The target is a bifunctional 2-keto-4-hydroxyglutarate/2-keto-3-deoxy-6-phosphogluconate aldolase from Burkholderiales.

Target sequence: MKKIDTLHRLRTSRIVAVIRESNPDAAHRTALACIDGGIDCLEIAMTTPCGLDVVESLALLGGGLTIGAGTVLDAPTARSAIQMGASFVASPVVNADVVRMCSRYGVVSMPGTFTPTEVVTALEAGADIVRIFPAASLGPQHLAHLISAFPQAVFMPGGGAGLATLRDWLVPGVIAVAVGADLTTHMGDDYGAVTTRARQLMAAAKETTGRVYLLDNRNRNPGSARSAVSCQP

The binder is a nanobody, numbered sequentially rather than by an antibody scheme.

Starting sequence: QVQLVESGGGLVQPGGSLRLSCAASGSINSNTLFGWYRQAPGEQRESVASMFTASFKRYADSVKGRFTISRDNAKNTVALQMNSLKPEDTAVYYCHAKRRRSGEILEYWGQGTQVTVSS

In silico complex, binder last:
């Protein structure tokens, strides 16, 4: 799958399910429950035992799924995830060797950042998406400032984001939101509840995207196209 | 390198049951996705069920609750238990295997076995 196709799928979905489990069987069941709820972009955290096998099995399903590896801390792990069929690689940190490995194989990179200096570091490394992690500790206002300062960047907040706060995160400049604990935190092994929450997240993402378009239209002249101002030197 | 041979098809009355079996020649590993597909005359081949492990099984909506996929790695077999069969289940059923090797996706298909659900 080409990098441009992965970016398109992420933007269309708006939700990335982060799967972090204590064993591969739980990771499989949680992932399939998310898929049954309509989530088609999934990130397997490498803290999950046998997480690379989970990436491989989910990537083999095909059918429009976008599967990635998360919590990737070094280039050898990134290469292994790519070989297993990961279409994206996410990290809680900016590691330039991970980003370069992704670029070499045409895979979307998502290094994690918290400060403006780290955002610049990610951009200079060639990051495709700038993750904000942990997003809940930063808050949506801080993200708004980063978007204003770095209009060239494509952001994805993660860490503490969920259904109740989704509207605050899905703003212009954000391609998608990574949701972990809010999606998979449940009583016991109730995978039906995971599926229900996944449906709620997808519905809320669709509603929020429509609201942003309505507000954007009110702030622009109706019917105006994007104007290109040409400044010849 | 992997050959798949289906068995267990036949003619059955509506409401009846059949068990399809797929024998694989060659090495099967835990990283192989097994599936059953079906194709009725004049229709597209469609996925019926697939699995890696007991915790990783998927079914088409039309067969959920009626069909069960299973595998026996010691015998290199994959099975499809089909209960509460309907005339709409009439098709040629194909065993399918899919795995990744050295970055490449390899797919294998069986020859097919006919299932006919009719009075």
């Amino acid at each position: 799958m080409k990098k441009i196709d992965t970016l398109h799928r992420l933007r269309t979905s708006r939700i990335v399910a982060v799967i972090r489990e204590s064993n591969p069987d739980a990771a499989h069941r949680t992932a399939l429950a998310c898929i049954d709820g309509g989530i088609d972009c999934l990130e397997i955290a490498m803290t999950t035992p046998c997480g690379l096998d989970v990436v491989e099995s989910l990537a083999l399903l095909g059918g429009g799924l976008t599967i990635g590896a998360g919590t990737v801390l070094d280039a050898p792990t990134a290469r292994s995830a790519i070989q297993m069929g990961a279409s994206f690689v996410a990290s809680p940190v900016v590691n330039a060797d991970v980003v370069r490995m992704c670029s070499r194989y045409g895979v979307v990179s998502m290094p994690g950042t918290f400060t403006p200096t780290e955002v610049v570091t990610a951009l200079e490394a060639g990051a495709d998406i700038v993750r904000i992690f942990p997003a809940a500790s930063l808050g949506p206002q801080h993200l708004a400032h980063l978007i204003s300062a770095f209009p060239q960047a494509v952001f994805m907040p993660g860490g503490g984001a969920g259904l109740a706060t989704l509207r605050d995160w899905l703003v212009p400049g954000v391609i998608a939101v990574a949701v972990g604990a809010d999606l998979t935190t449940h009583m016991g092994d109730d995978y039906g509840a995971v599926t229900t929450r996944a449906r709620q997240l997808m519905a809320a993402a669709k509603e929020t995207t429509g609201r942003v378009y309505l507000l954007d239209n009110r702030n622009r002249n109706p019917g105006s196209a994007r104007s290109a101002v040409s400044c010849q030197p | 390198q992997v050959q798949l041979v289906e068995s267990g098809g036949g003619l059955v009355q509506p409401g009846g049951s059949l068990r399809l079996s797929c024998a694989a020649s060659g090495s099967i590993n835990s990283n192989t996705l097994f599936g059953w597909y079906r194709q009725a005359p004049g229709e597209q081949r469609e996925s019926v069920a697939s699995m890696f492990t007991a915790s990783f099984k998927r079914y088409a909506d039309s067969v959920k609750g009626r069909f069960t996929i299973s595998r026996d790695n010691a015998k290199n077999t994959v099975a499809l238990q089909m209960n509460s069969l309907k005339p709409e289940d009439t098709a040629v059923y194909y065993c399918h295997a899919k795995r990744r090797r050295s970055g490449e996706i390899l797919e294998y298909w069986g020859q097919g076995t006919q299932v006919t659900v009719s009075s």

The site is mostly helical. The target's Leu32, Leu58, Leu60 and Leu61 form a nonpolar patch, bordered by Asp25, His28, Arg29, Glu56 and Ser57, with Met84 nearby. All structures and effects here come from a predictive model, and real binding may differ. Each mutant is built on the current lead, initially the starting design, and compared with it. Swaps always refer to binder residues.

## Mutant 1: F52W and R100T

The binder's Phe52, in CDR2, rests on the target's Ser57 and Leu60, while Arg100, in CDR3, lies against Met84 and hydrogen-bonds to its backbone. The pair of swaps is predicted to be tolerated, leaving the lead unchanged. Trp52 keeps the old contacts and adds Glu56, which Thr100 also touches after leaving Met84. Gains and losses may cancel.

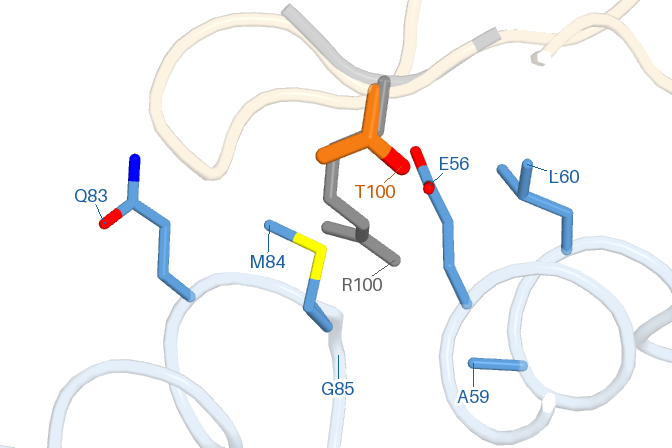
R100T, with the old side chain gray, the new one orange and target residues including Glu56 and Met84 blue. Throughout, dashed lines are the polar contacts of just the one model drawn; only those that persist from model to model count as bonds in the text.

## Mutant 2: K98F and R100Q

These CDR3 swaps replace Lys98 and Arg100, which hydrogen-bond to the target's backbone at Leu60 and Met84, respectively. The mutant ranks far worse. It has no reliably predicted pose; losing both long, basic donors may be responsible, but their shares cannot be separated.

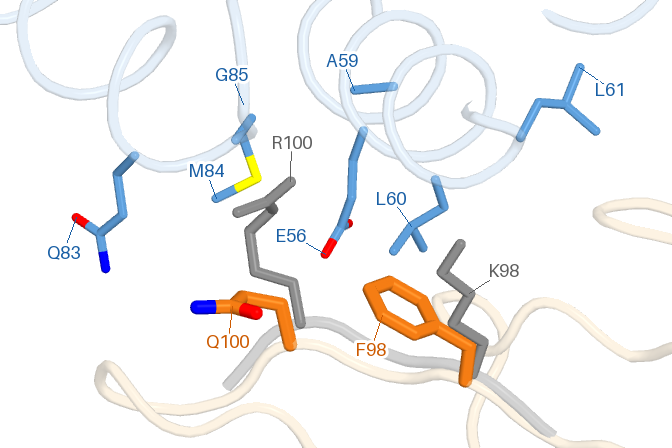
K98F and R100Q, overlaid on the earlier pose, near target Leu60 and Met84.

## Mutant 3: N31D

Asn31, in CDR1, hydrogen-bonds to the target's Glu56. Aspartate here is expected to hurt badly. Its carboxylate sits close to that of Glu56, probably turning a hydrogen bond into repulsion.

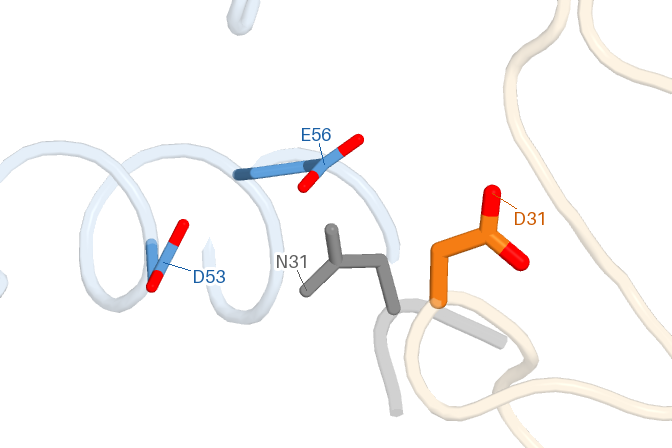
N31D beside target Asp53 and Glu56.

## Mutant 4: F56L

Phe56, in CDR2, nestles among the target's His28, Leu32, Ser57, Leu58 and Leu61. This mutant ranks better and becomes the current lead. Leu56 keeps all those partners, and the binder's Ser55 gains a hydrogen bond to His28. The smaller side chain may let the loop settle more snugly.

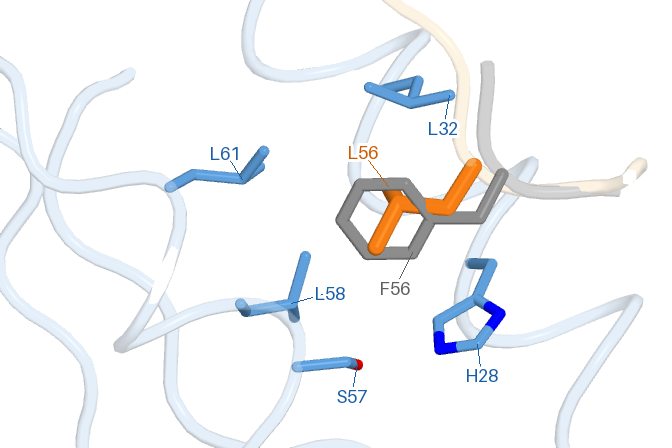
F56L among target His28, Leu32, Ser57, Leu58 and Leu61.

## Mutant 5: F52D

An acid replaces the ring that covers the target's Ser57 and Leu60. The swap is predicted to be severely damaging. The model cannot place the binder with confidence, plausibly because burying a charge against leucine is costly.

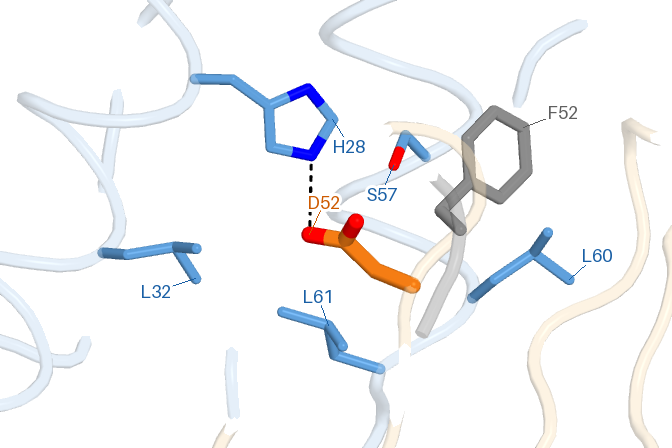
F52D near target Ser57 and Leu60.

## Mutant 6: F52Q and K57L

Phe52's ring on the target's Ser57 and Leu60 gives way to an amide, and Lys57, which grazes Leu32, to leucine. Together they are expected to hurt. Gln52 hydrogen-bonds to Ser57 but leaves Leu60, while Leu57 remains peripheral. The binder's Asn31 bonds to Glu56, but its Leu56 loses Leu58 and its Arg58 loses Leu61. Polar gains apparently fail to repay lost packing.

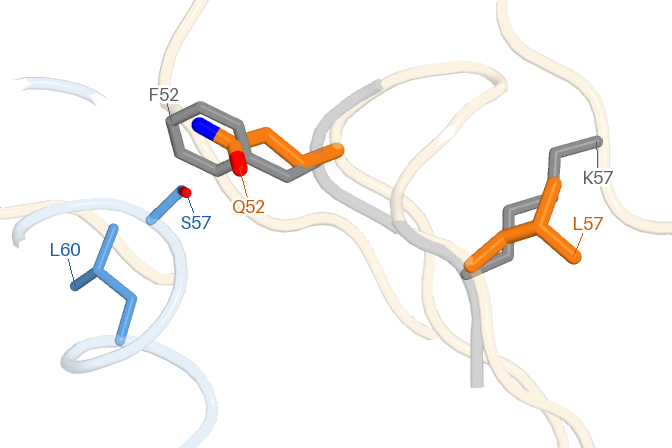
F52Q and K57L with target Ser57 and Leu60.

## Mutant 7: L33R

Leu33, in CDR1, sits against the target's Leu60 and Leu61. With arginine there, the design ranks far worse. No dependable pose emerges, probably because these leucines offer a charged group no partner.

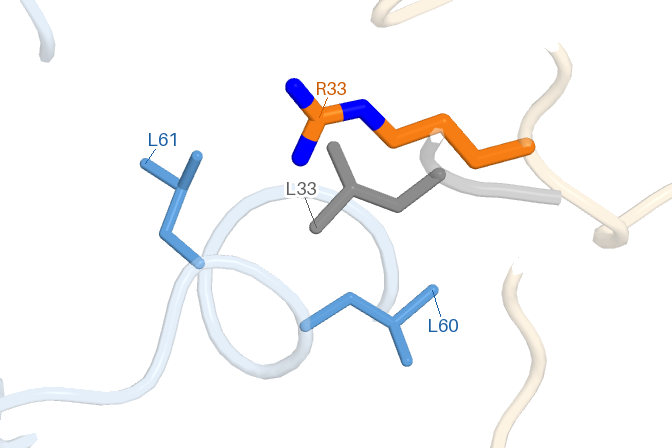
L33R near target Leu60 and Leu61.

## Mutant 8: N29S and A54E

Neither Asn29 in CDR1 nor Ala54 in CDR2 touches the target consistently. The combination is predicted to be advantageous, and both swaps join the current lead. The new residues also lack steady contacts, so the interface does not explain the gain.

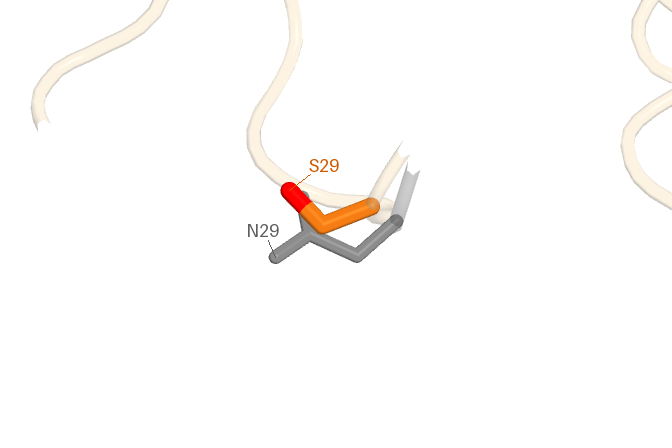
N29S, with no target residue close enough to draw.

## Mutant 9: R99F

Arg99, in CDR3, only brushes the target's Leu60. Phenylalanine ranks about the same and is not kept. Its contact is just as faint, suggesting that this position contributes little.

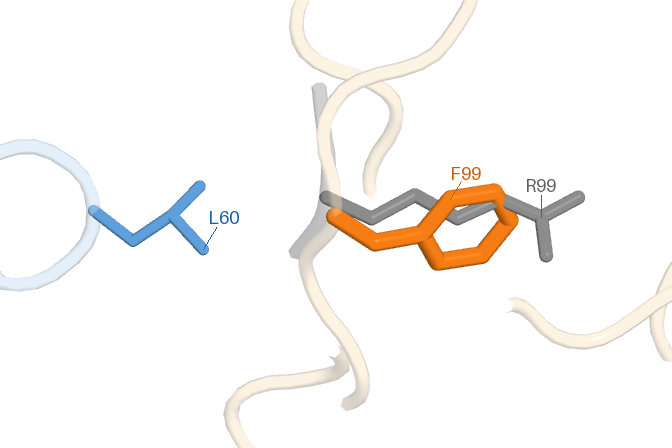
R99F near target Leu60.

## Mutant 10: N31H and L33Y

Asn31 hydrogen-bonds to the target's Glu56, and Leu33 meets Leu60 and Leu61. This mutant ranks worse. Both new residues keep those partners, but the binder's Phe52 and Lys98 no longer pack against Leu60. Tyrosine's bulk may displace them, though histidine could contribute.

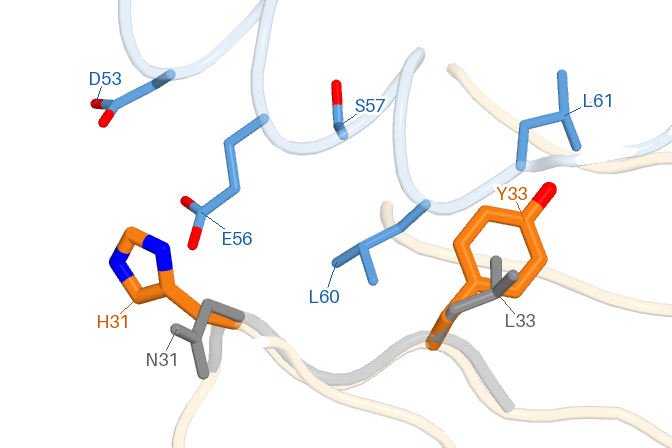
N31H and L33Y with target Glu56, Leu60 and Leu61.

## Mutant 11: T53N and K57I

In CDR2, Thr53 skims the target's His28 and Lys57 skims Leu32. These swaps are expected to help, and both pass into the current lead. Their contacts remain marginal, leaving the cause, and each swap's share, unclear.

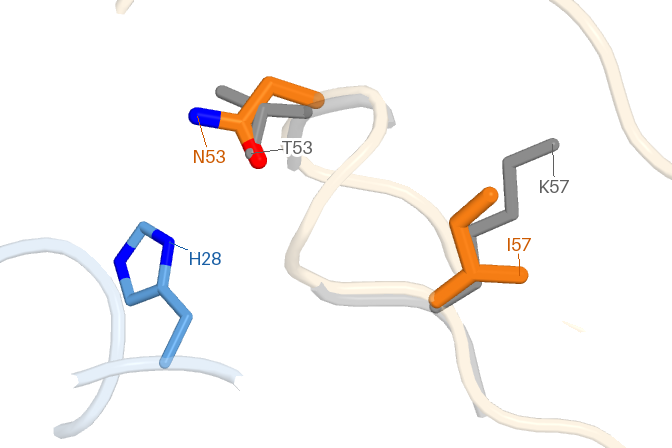
T53N and K57I with target His28.

## Mutant 12: F52N

A small, neutral amide replaces Phe52 over the target's Ser57 and Leu60. The swap is predicted to be damaging. Asn52 hardly reaches Ser57 and loses Leu60, suggesting that the ring's broad surface matters even when no charge is introduced.

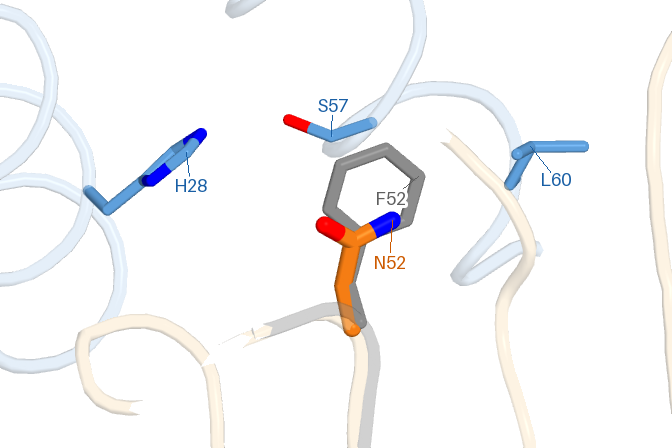
F52N near target His28, Ser57 and Leu60.

## Mutant 13: K98Y

Lys98 lies along the target's Leu60 and hydrogen-bonds to its backbone. Tyrosine ranks far worse. It still packs there, but the bond disappears, as do the binder's Arg58 contact with Leu61 and Arg100 bond to Met84. As in mutant 2, a ring seems a poor substitute for a flexible chain tipped with an amine.

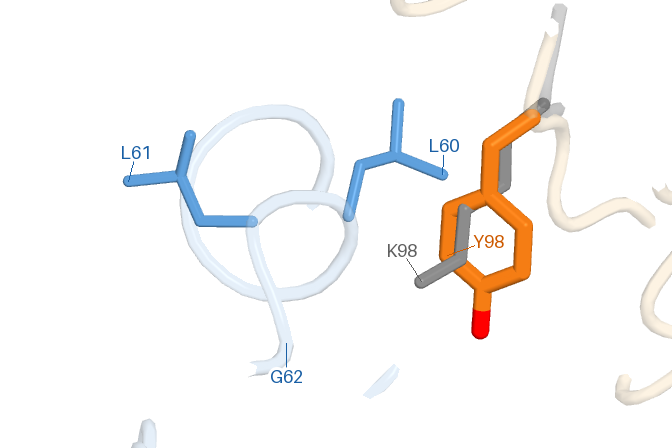
K98Y beside target Leu60, Leu61 and Gly62.

## Mutant 14: N53I and S55G

Asn53 lightly touches the target's His28, while Ser55 hydrogen-bonds to Asp25 and His28 and rests against Arg29. The pair is expected to hurt greatly. Ile53 packs against His28, but Gly55 makes only glancing contacts. Losing the hydroxyl and loosening the loop are plausible causes, though isoleucine may share responsibility.

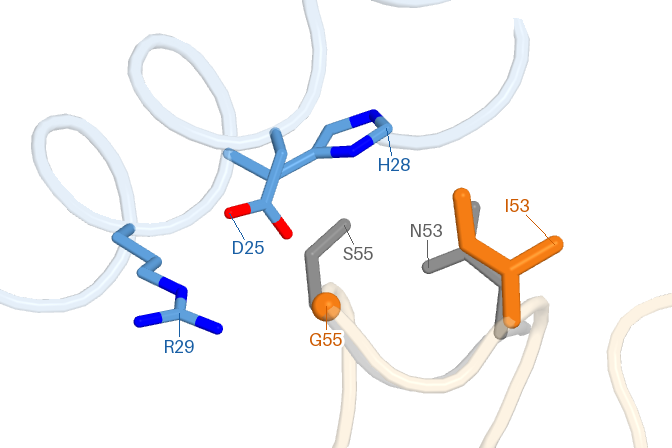
N53I and S55G with target Asp25, His28 and Arg29.

## Mutant 15: N53R

Here Asn53, at the fringe of the target's His28, changes alone. Arginine is predicted to be strongly damaging. It touches His28 just as lightly, so contacts do not account for the drop.

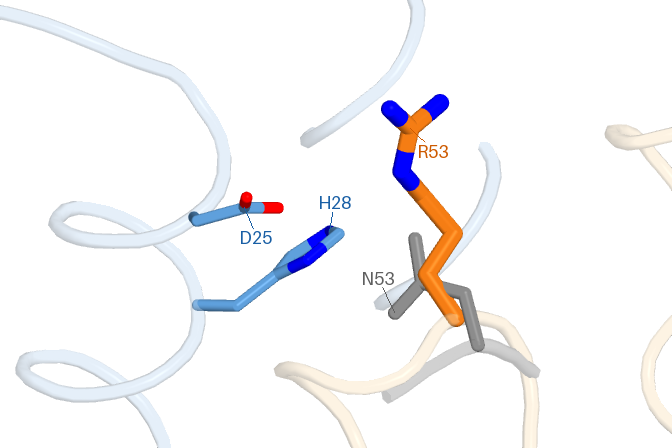
N53R near target Asp25 and His28.

## Mutant 16: F52L and S55A

Phe52 covers the target's Ser57 and Leu60, and Ser55 bonds to Asp25 and His28. The double mutant ranks worse. Leu52 loses Leu60, Ala55 packs against Asp25 and Arg29 without hydrogen bonds, and the binder's Leu56 loses Leu58 and Leu61. Either truncation could unsettle CDR2.

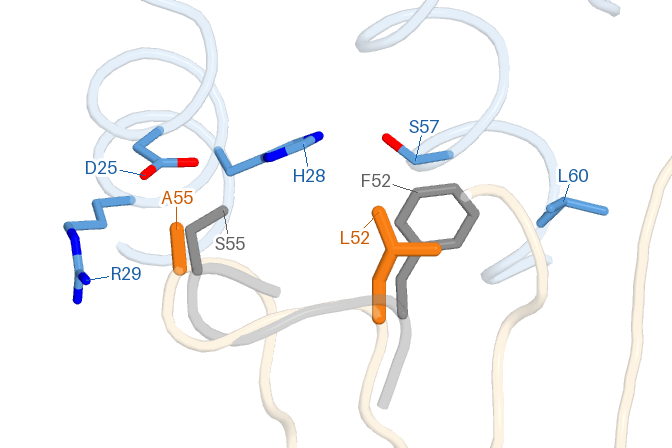
F52L and S55A with target Asp25, His28, Arg29, Ser57 and Leu60.

## Mutant 17: L33F and S50D

Leu33 meets the target's Leu60 and Leu61, and Ser50, in CDR2, grazes Leu61. These swaps are expected to hurt substantially. Phe33 keeps both partners and Asp50 has no steady one, while the binder's Phe52 and Lys98 lose packing on Leu60 and its Leu56 loses Leu61. The echo of mutant 10 suggests crowding by a ring at 33, although the new charge may also matter.

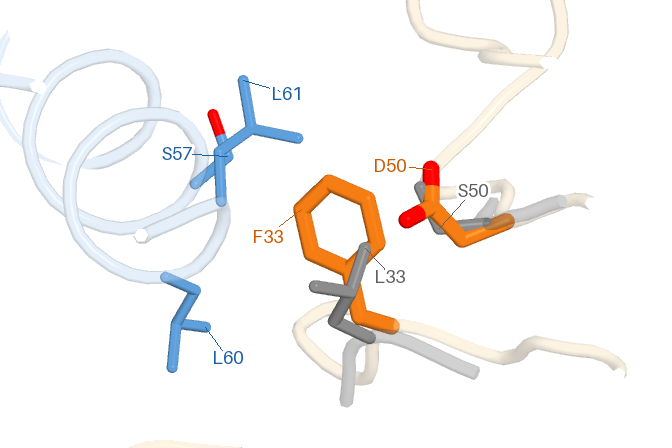
L33F and S50D with target Ser57, Leu60 and Leu61.

## What the target wants

The best design is mutant 11, carrying N29S, T53N, A54E, F56L and K57I. It ranks far better than the start, and its interface is predicted with confidence.

Final sequence: QVQLVESGGGLVQPGGSLRLSCAASGSISSNTLFGWYRQAPGEQRESVASMFNESLIRYADSVKGRFTISRDNAKNTVALQMNSLKPEDTAVYYCHAKRRRSGEILEYWGQGTQVTVSS

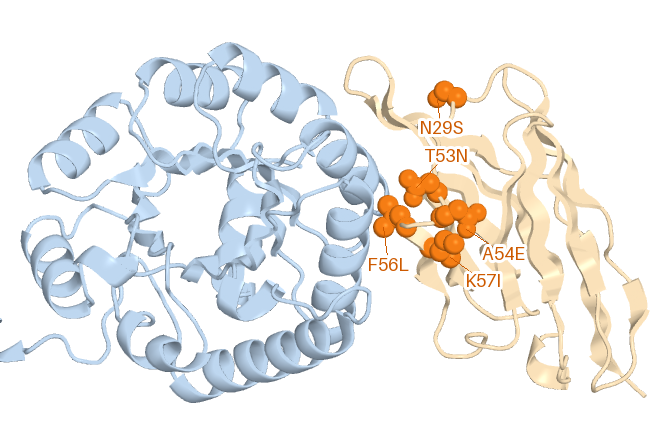
The final complex, target pale blue and binder pale orange, with changed side chains as orange spheres.

The predictions favor closely fitted nonpolar side chains over the target's leucine patch: leucine at binder positions 33 and 56, and an aromatic ring at 52, supported by Arg58 lying against Leu32 and Leu61. Around this core they favor hydrogen-bond donors: the binder's Ser55 for Asp25 and His28, and its Lys98 for the backbone of Leu60. Arg100 bonds to the backbone of Met84 but appears replaceable, at least alongside F52W. The retained swaps at 29, 53, 54 and 57 help in pairs, for reasons the contacts do not reveal.

The predictions disfavor charge at binder positions 33 and 52, small polar residues at 52, an acid at 31 facing the target's Glu56, arginine at 53 and a ring at 98. On evidence from paired swaps only, they also argue against a ring at 33 and against removing the hydroxyl at 55.